The binder covers a patch of β-strands and adjoining loops on the Peptidase propeptide and YPEB domain-containing protein from Rhodanobacteraceae. This surface mixes glycines and nonpolar side chains with polar and charged groups.

Target sequence: MRHSTLLLAASLGLVLASNAFASDRPDPGKLTTKCLDKAAKKFDVKNDYIQLQPLKANEDESGYSIAGVANAGIDGNKAFTCQFDKKGGFTNLVPDAK

Starting design, a 74-residue minibinder: QEFVSEEEVKELAKLSDDELREYFWKRFQAWAAEMAAEHGAEFAAASEEFREGLQEYNAEAKEAYRRVDEARKQ

Here is the predicted structure of the unmutated complex.
Amino acid sequence: MRHSTLLLAASLGLVLASNAFASDRPDPGKLTTKCLDKAAKKFDVKNDYIQLQPLKANEDESGYSIAGVANAGIDGNKAFTCQFDKKGGFTNLVPDAK
Amino acid sequence: QEFVSEEEVKELAKLSDDELREYFWKRFQAWAAEMAAEHGAEFAAASEEFREGLQEYNAEAKEAYRRVDEARKQ
């Protein structure tokens, strides 16, 4: 009865807490950071000029999305959506207009 | 109620271009937070309601920039 050792080797139990979320859902912070980077490059603006909404799981279970807005200065504020697959891989940034 | 009052235009006219951009960015962020609070979590950047409000906000901000430019000449 040395399950406490296995629970400490389940310090992979960091893995259990991570498994409760990481195996089925990607880390929202990492996806948010990726979306910021992609939007900053797309719109050629500082991260300070990008505002993102919380990560949302797609209704069709295709993956995840982060909606946002970039301040393009006198060109106005531009809406966009970062798209991610089920494993949290970035797939696309879709601009709102044009 | 005015998007930017006459007194605000006078104060904004004293700002640099970068400071003015930051001012309107912070106003936009406050507007977006207010809309999310009023309409709930489904008021997302992808929603039609958000996009209509964004177009209106951009038009108001453009007019405010014009008024600030006029005030800078005085």
């Amino acid at each position: 009865m040395r399950h406490s050792t296995l629970l400490l080797a389940a310090s992979l139990g960091l893995v259990l807490a991570s498994n409760a979320f990481a195996s089925d859902r990607p880390d929202p912070g990492k996806l948010t950071t990726k979306c910021l980077d992609k939007a900053a490059k797309k719109f050629d603006v500082k991260n300070d000029y990008i505002q993102l909404q919380p990560l949302k799981a797609n209704e069709d279970e295709s993956g995840y999305s982060i909606a946002g807005v970039a301040n393009a200065g006198i060109d106005g504020n531009k809406a966009f959506t970062c798209q991610f697959d089920k494993k949290g891989g970035f797939t696309n940034l879709v601009p709102d207009a044009k | 109620q005015e998007f930017v009052s006459e007194e605000e235009v006078k104060e904004l006219a004293k700002l640099s271009d970068d400071e003015l951009r930051e001012y309107f960015w912070k106003r936009f962020q406050a507007w977006a937070a207010e809309m999310a609070a009023e309409h709930g979590a489904e008021f997302a950047a992808a929603s039609e309601e958000f996009r209509e409000g964004l177009q209106e906000y951009n038009a108001e901000a453009k007019e405010a920039y014009r008024r600030v430019d006029e005030a800078r000449k005085q």

At the start, Arg21, Trp25, Phe28 and Gln29 in the binder's second helix meet the target around Tyr49, Gln51, Val69 and Asn71. Phe50, Arg51, Leu54 and Asn58 in the third helix face target Val69, Gly76, Asn77, Ala79 and Asp96.

Every structure and every effect on binding here is computed rather than measured. Each trial makes one replacement in the binder and is compared with the baseline, the best design up to that point.

Trial 1. In which direction does F50L shift affinity for the target?

Result: Downward; predicted affinity drops. Binder Phe50, in the third helix, rests against target Val69, whereas leucine finds no lasting partner. Leucine is also hydrophobic but probably lacks the ring's reach, and a new contact between binder Gln55 and target Lys98 does not make up the difference.

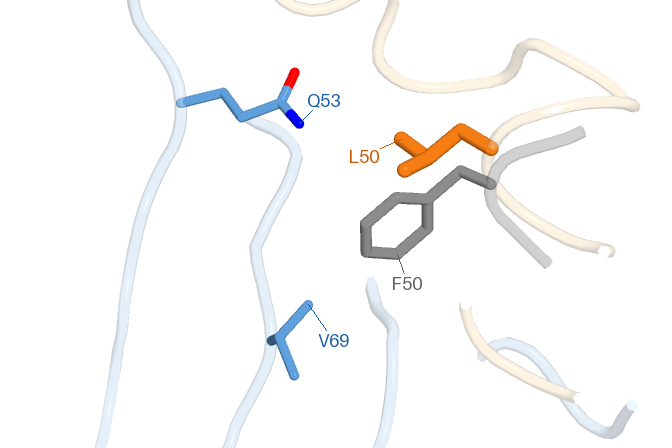
F50L, with the old side chain in gray, the new one in orange and target Gln53 and Val69 in blue. These views use one predicted model apiece and draw its polar contacts as dashes; the text counts only contacts that most of the models share.

Trial 2. Would L54Q help or hurt the interaction with the target?

Result: Hurt, according to the prediction. Binder Leu54, in the third helix, lies against target Asn77 and Ala79, which glutamine only grazes. The binder also moves, and its Phe50 loses target Val69. A polar amide seems a poor substitute for nonpolar bulk here.

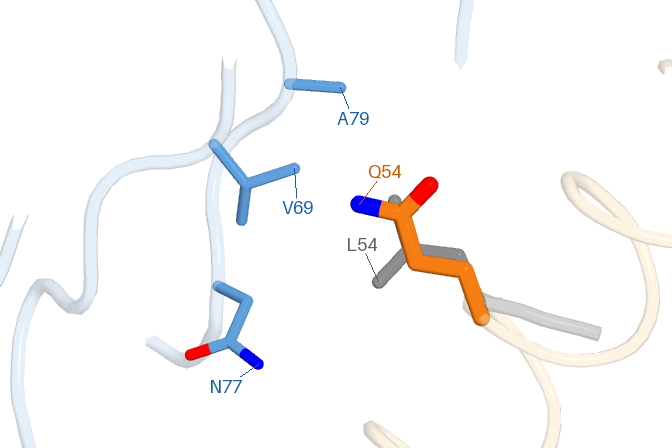
L54Q near target Val69, Asn77 and Ala79, with the old binder superimposed on the new pose.

Trial 3. Gain, loss or no change from W25Y?

Result: No change to speak of in predicted binding, so the binder keeps Trp25. Tyrosine at this second-helix position preserves the hydrogen bond to the backbone of target Asp48 and the contacts with Tyr49 and Asn71, but gives up Ile50, Gln51, Val69 and Asn77. New contacts may compensate: binder Phe43 and Asn58 form hydrogen bonds with target Gln53 and Asn77, respectively, and binder Tyr65 meets target Gly73.

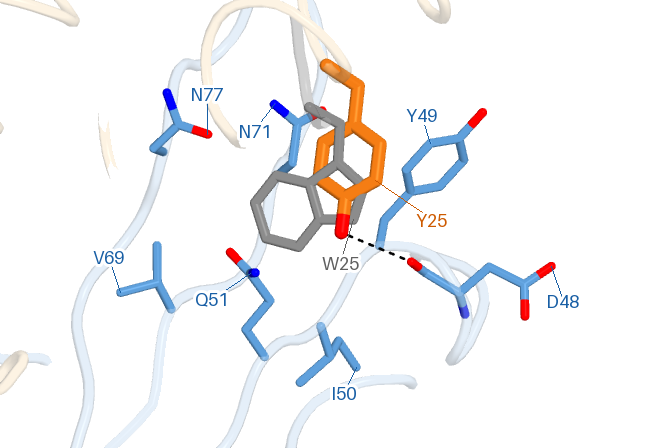
W25Y among target Asp48, Tyr49, Ile50, Gln51, Val69, Asn71 and Asn77.

Trial 4. Which way does F28T move affinity?

Result: Downward; affinity is expected to fall. Binder Phe28, in the second helix, spans target Val69 and Asn77. Threonine touches and hydrogen-bonds to Asn77 but loses Val69. Target Asn77 also gains a hydrogen bond from binder Asn58 and loses contact with binder Trp25. The added polar bonds apparently cannot replace the ring's coverage.

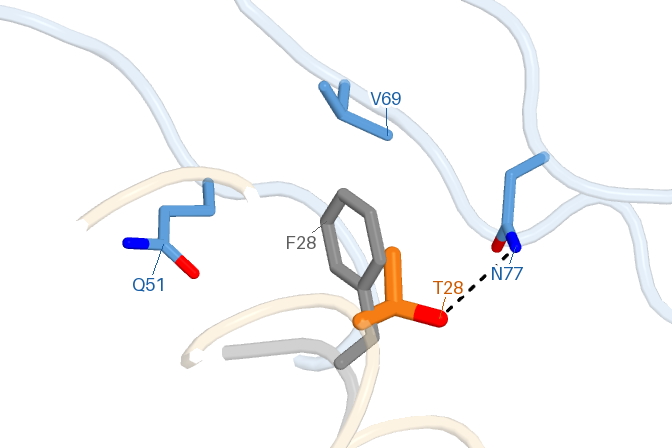
F28T beside target Gln51, Val69 and Asn77.

Trial 5. Does R21Y help or hurt binding?

Result: Hurt, and the predicted loss is large. Binder Arg21, in the second helix, lies along target Tyr49 and Gly73 and hydrogen-bonds to the backbone of Asn71. The tyrosine variant cannot be placed reliably on the target, so its contacts are unknown. A rigid ring may fit poorly where a flexible chain lay.

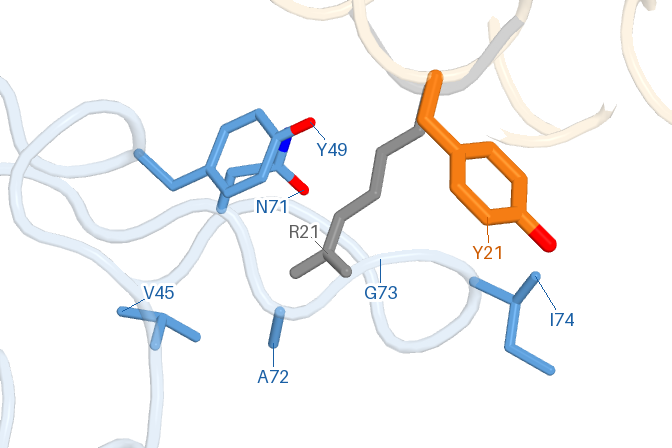
R21Y superimposed on the earlier pose, near target Tyr49, Asn71 and Gly73.

Trial 6. Gain, loss or no change from N58T?

Result: Loss of predicted affinity. Binder Asn58, in the third helix, sits against target Gly76 and hydrogen-bonds to the backbone of Asn77. Threonine only brushes these residues, and the binder settles differently. The shorter, branched side chain probably cannot reach the backbone as the amide does.

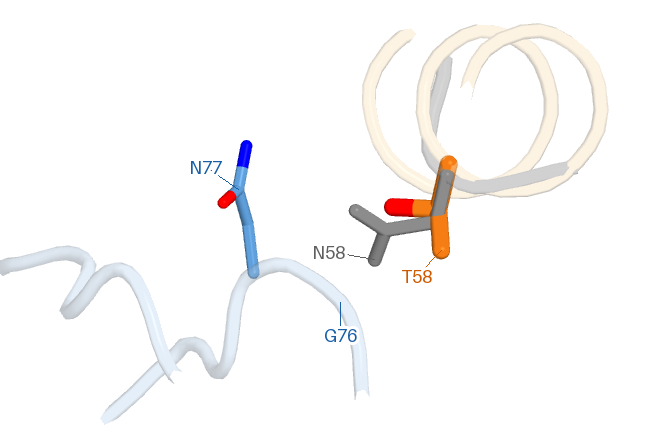
N58T by target Gly76 and Asn77, with the old binder superimposed on the new pose.

Trial 7. In which direction does A61L shift affinity?

Result: Upward; predicted affinity rises, and A61L enters the baseline. Binder Ala61, in the third helix, has no consistent target partner. Leucine lightly reaches target Gly73, Gly76 and Asn77, and binder Tyr65 comes to rest on Gly73. Glycines leave backbone exposed, and the larger nonpolar side chain may help cover it.

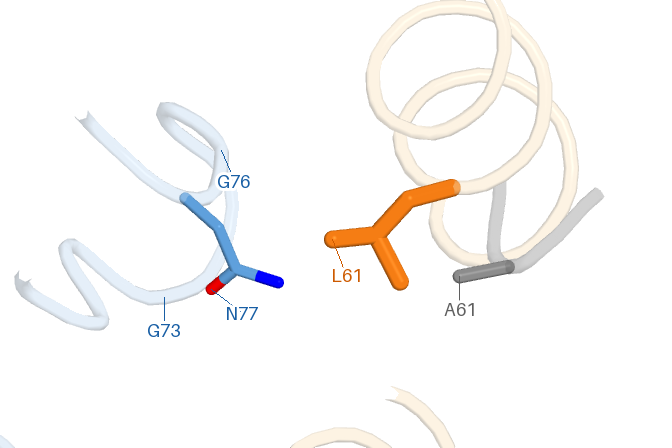
A61L opposite target Gly73, Gly76 and Asn77.

Trial 8. Would R51L help or hurt the interaction?

Result: Help, as modelled; R51L joins the baseline. Binder Arg51, in the third helix, contacts target Asp96 and forms a salt bridge with it. Leucine keeps the contact without the charge pairing. The bridge may be worth less than it looks, since it requires partly stripping water from charged groups and restraining a flexible side chain.

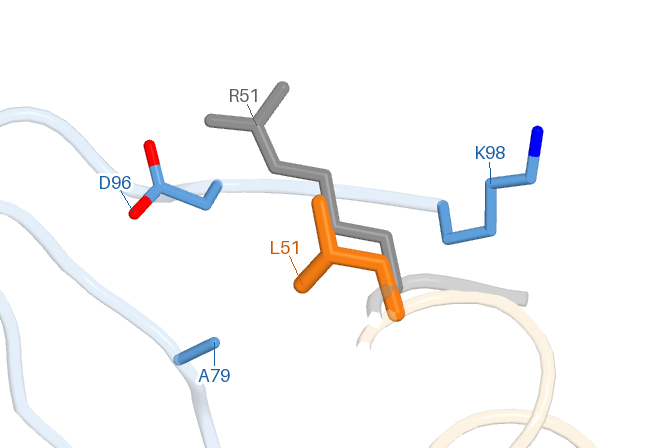
R51L near target Ala79, Asp96 and Lys98.

Trial 9. Gain, loss or no change from W25N?

Result: Loss, predicted to be large. Asparagine touches target Tyr49 and hydrogen-bonds to Asn71, but the bond to the Asp48 backbone and most of the broad packing of binder Trp25 disappear. Since tyrosine is tolerated, the position probably needs a large ring that can also donate a hydrogen bond.

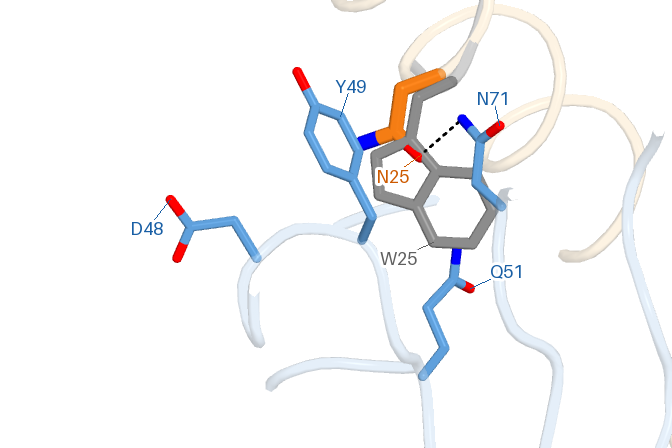
W25N by target Asp48, Tyr49, Gln51 and Asn71, with the old binder superimposed on the new pose.

Trial 10. Which way does A44Q move affinity?

Result: Neither way; computed affinity is about the same, and alanine stays. Ala44, in a binder loop, skims target Gln53, while glutamine contacts and hydrogen-bonds to target Lys56. That bond may merely replace ones both side chains would make with water.

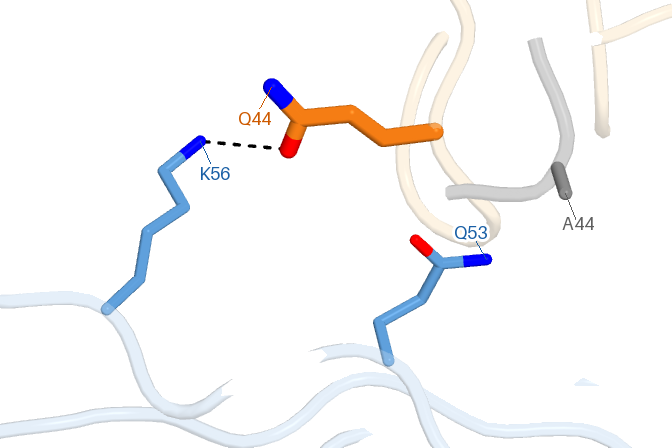
A44Q with target Gln53 and Lys56.

Trial 11. Does L51Y help or hurt binding?

Result: Hurt, in the prediction. Binder Leu51 contacts target Asp96; tyrosine keeps this, hydrogen-bonds to Asp96 and also reaches target Ala79. These contacts do not explain the decline. Still, both arginine and tyrosine rank below leucine, suggesting that a compact nonpolar side chain suits the position.

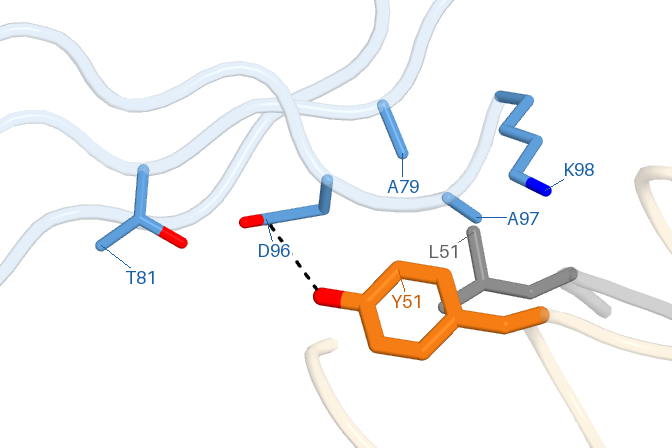
L51Y near target Ala79, Thr81, Asp96 and Lys98.

Trial 12. Gain, loss or no change from E22L?

Result: No change of note is predicted, and the baseline stands. Glutamate and leucine both make only glancing contact with target Tyr49 from the second helix, so the nonpolar side chain probably buries little. Binder Ala45 newly meets target Gly68, without evident benefit.

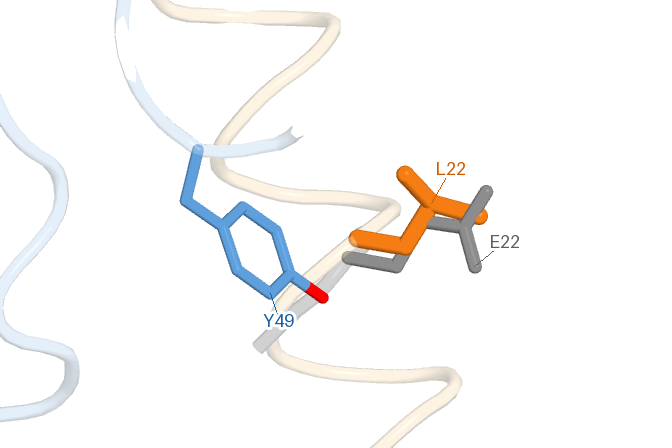
E22L beside target Tyr49.

Trial 13. In which direction does R21D shift affinity?

Result: Downward; modelled affinity drops. Aspartate loses arginine's hydrogen bond to the backbone of target Asn71 and scarcely reaches Tyr49, Asn71 or Gly73. It is probably too short, and its negative charge may also be unwelcome near backbone carbonyls.

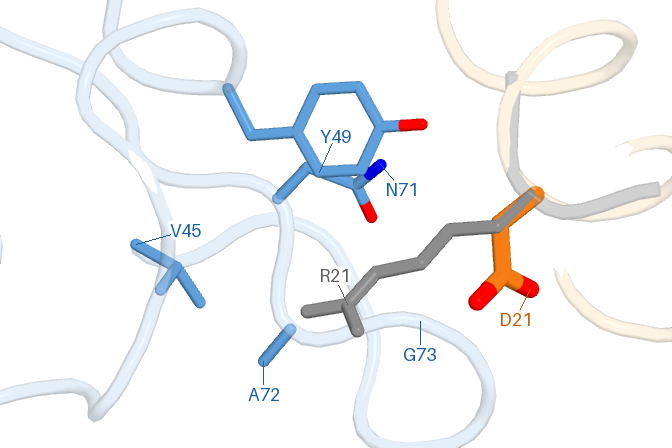
R21D facing target Tyr49, Asn71 and Gly73.

Trial 14. Would A44G help or hurt the interaction?

Result: Neither, really; predicted binding holds, and alanine is retained. Glycine skims target Gln53 just as alanine does. With glutamine also neutral, this binder loop position seems to depend little on its side chain.

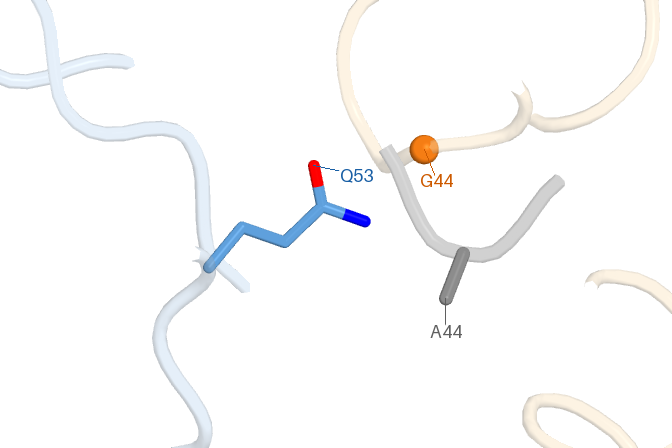
A44G next to target Gln53.

Trial 15. Gain, loss or no change from D18S?

Result: No change, essentially, in expected affinity, so the binder keeps Asp18. At this second-helix position, aspartate and serine alike have only marginal contact with target Tyr49. It seems too peripheral for the lost charge to matter.

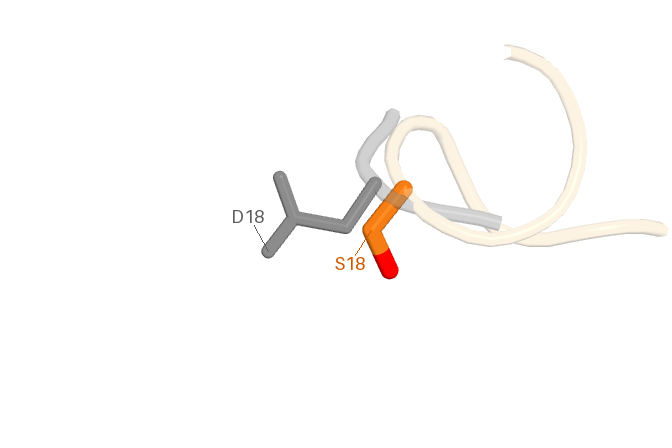
D18S, with no target residue close enough to be drawn.

Trial 16. Which way does A46G move affinity?

Result: Upward; computed affinity rises, and the baseline becomes A46G+R51L+A61L. Ala46, in the binder loop, grazes target Ala67, Thr81 and Asp96. Glycine grazes only Ala67, while neighbouring binder Ala45 settles against target Gly68. Removing the methyl group may let the loop fit more closely, although the same Ala45 contact brings no gain with E22L and is unlikely to be the whole explanation.

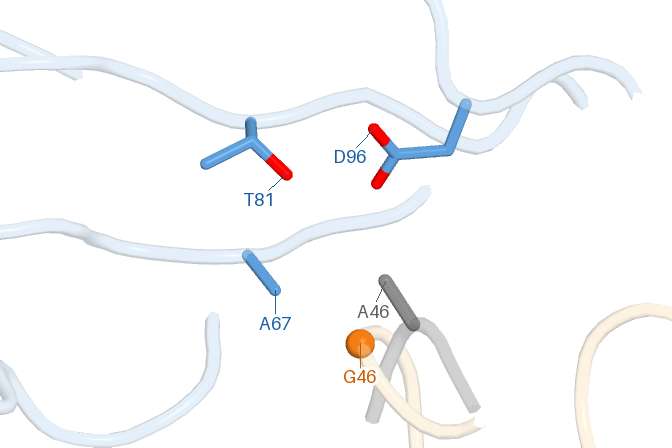
A46G near target Ala67, Thr81 and Asp96.

Trial 17. Does R21Q help or hurt binding?

Result: Neither, really, as modelled; the binder keeps Arg21. Glutamine preserves the contacts with target Tyr49 and Gly73 and the hydrogen bond to the Asn71 backbone. It also lies against Asn71 and bonds to it through its own backbone. A positive charge appears unnecessary here.

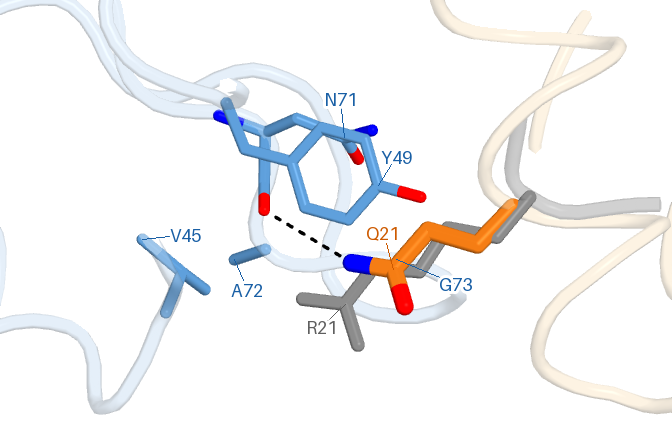
R21Q alongside target Tyr49, Asn71 and Gly73.

Trial 18. Gain, loss or no change from K62L?

Result: No change of substance in predicted affinity, and lysine stays. Binder Lys62, in the third helix, makes no persistent contact, whereas leucine reaches target Ile74 and Asp75. The contacts do not show why this extra packing brings no benefit.

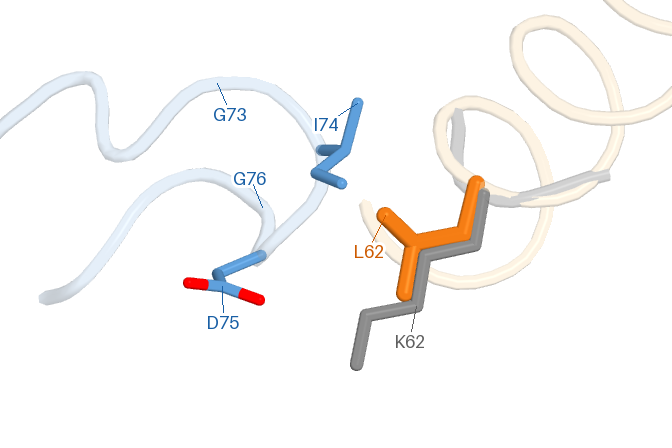
K62L opposite target Gly73, Ile74, Asp75 and Gly76.

Trial 19. In which direction does R21M shift affinity?

Result: Neither direction; predicted affinity is about level, and the baseline stands. Methionine lies along target Tyr49, Asn71 and Gly73. Arginine's side-chain hydrogen bond is gone, though methionine's backbone bonds to Asn71. Taken with glutamine, aspartate and tyrosine, this suggests that reach and flexibility matter most at binder position 21.

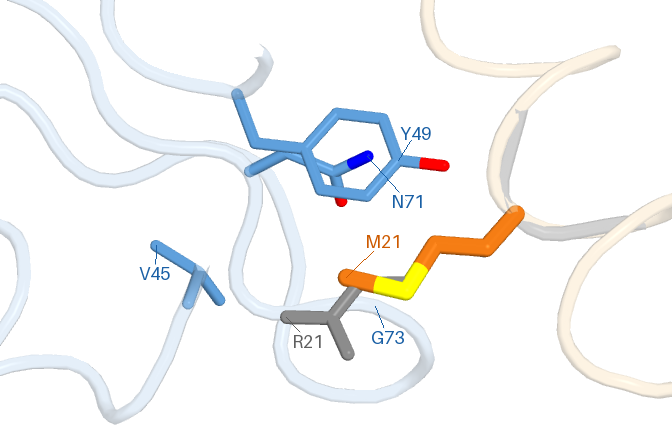
R21M by target Tyr49, Asn71 and Gly73, with the old binder superimposed on the new pose.

The best design of the series is A46G+R51L+A61L. Its interface is modelled with confidence, and its predicted binding is far better than that of the starting design.

Final sequence: QEFVSEEEVKELAKLSDDELREYFWKRFQAWAAEMAAEHGAEFAAGSEEFLEGLQEYNAELKEAYRRVDEARKQ

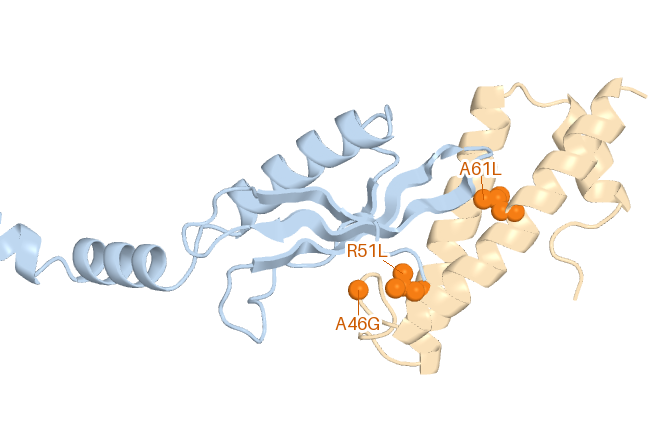
The final complex, with the target in pale blue, the binder in pale orange and the side chains that differ from the start as orange spheres.

On the binder's second helix, the predictions favor a large aromatic hydrogen-bond donor at position 25, tryptophan or tyrosine, that covers target Tyr49 and Asn71 and reaches the Asp48 backbone. They also favor phenylalanine at 28, over target Val69 and Asn77, and a long, flexible side chain at 21, whether arginine, glutamine or methionine.

On the third helix, they favor Phe50 against target Val69, Leu54 against target Asn77 and Ala79, and Asn58 bonded to the backbone of target Asn77. Leucine is preferred at binder positions 51 and 61, and glycine at loop position 46. Binder positions 18, 22, 44 and 62 are indifferent to the replacements tried.

The predictions argue against smaller, nonaromatic side chains at binder positions 25, 28 and 50, tyrosine or aspartate at 21, glutamine at 54, threonine at 58, and arginine or tyrosine at 51. Overall they favor well-fitted packing and hydrogen bonds to the target's backbone over extra polar bonds to its side chains.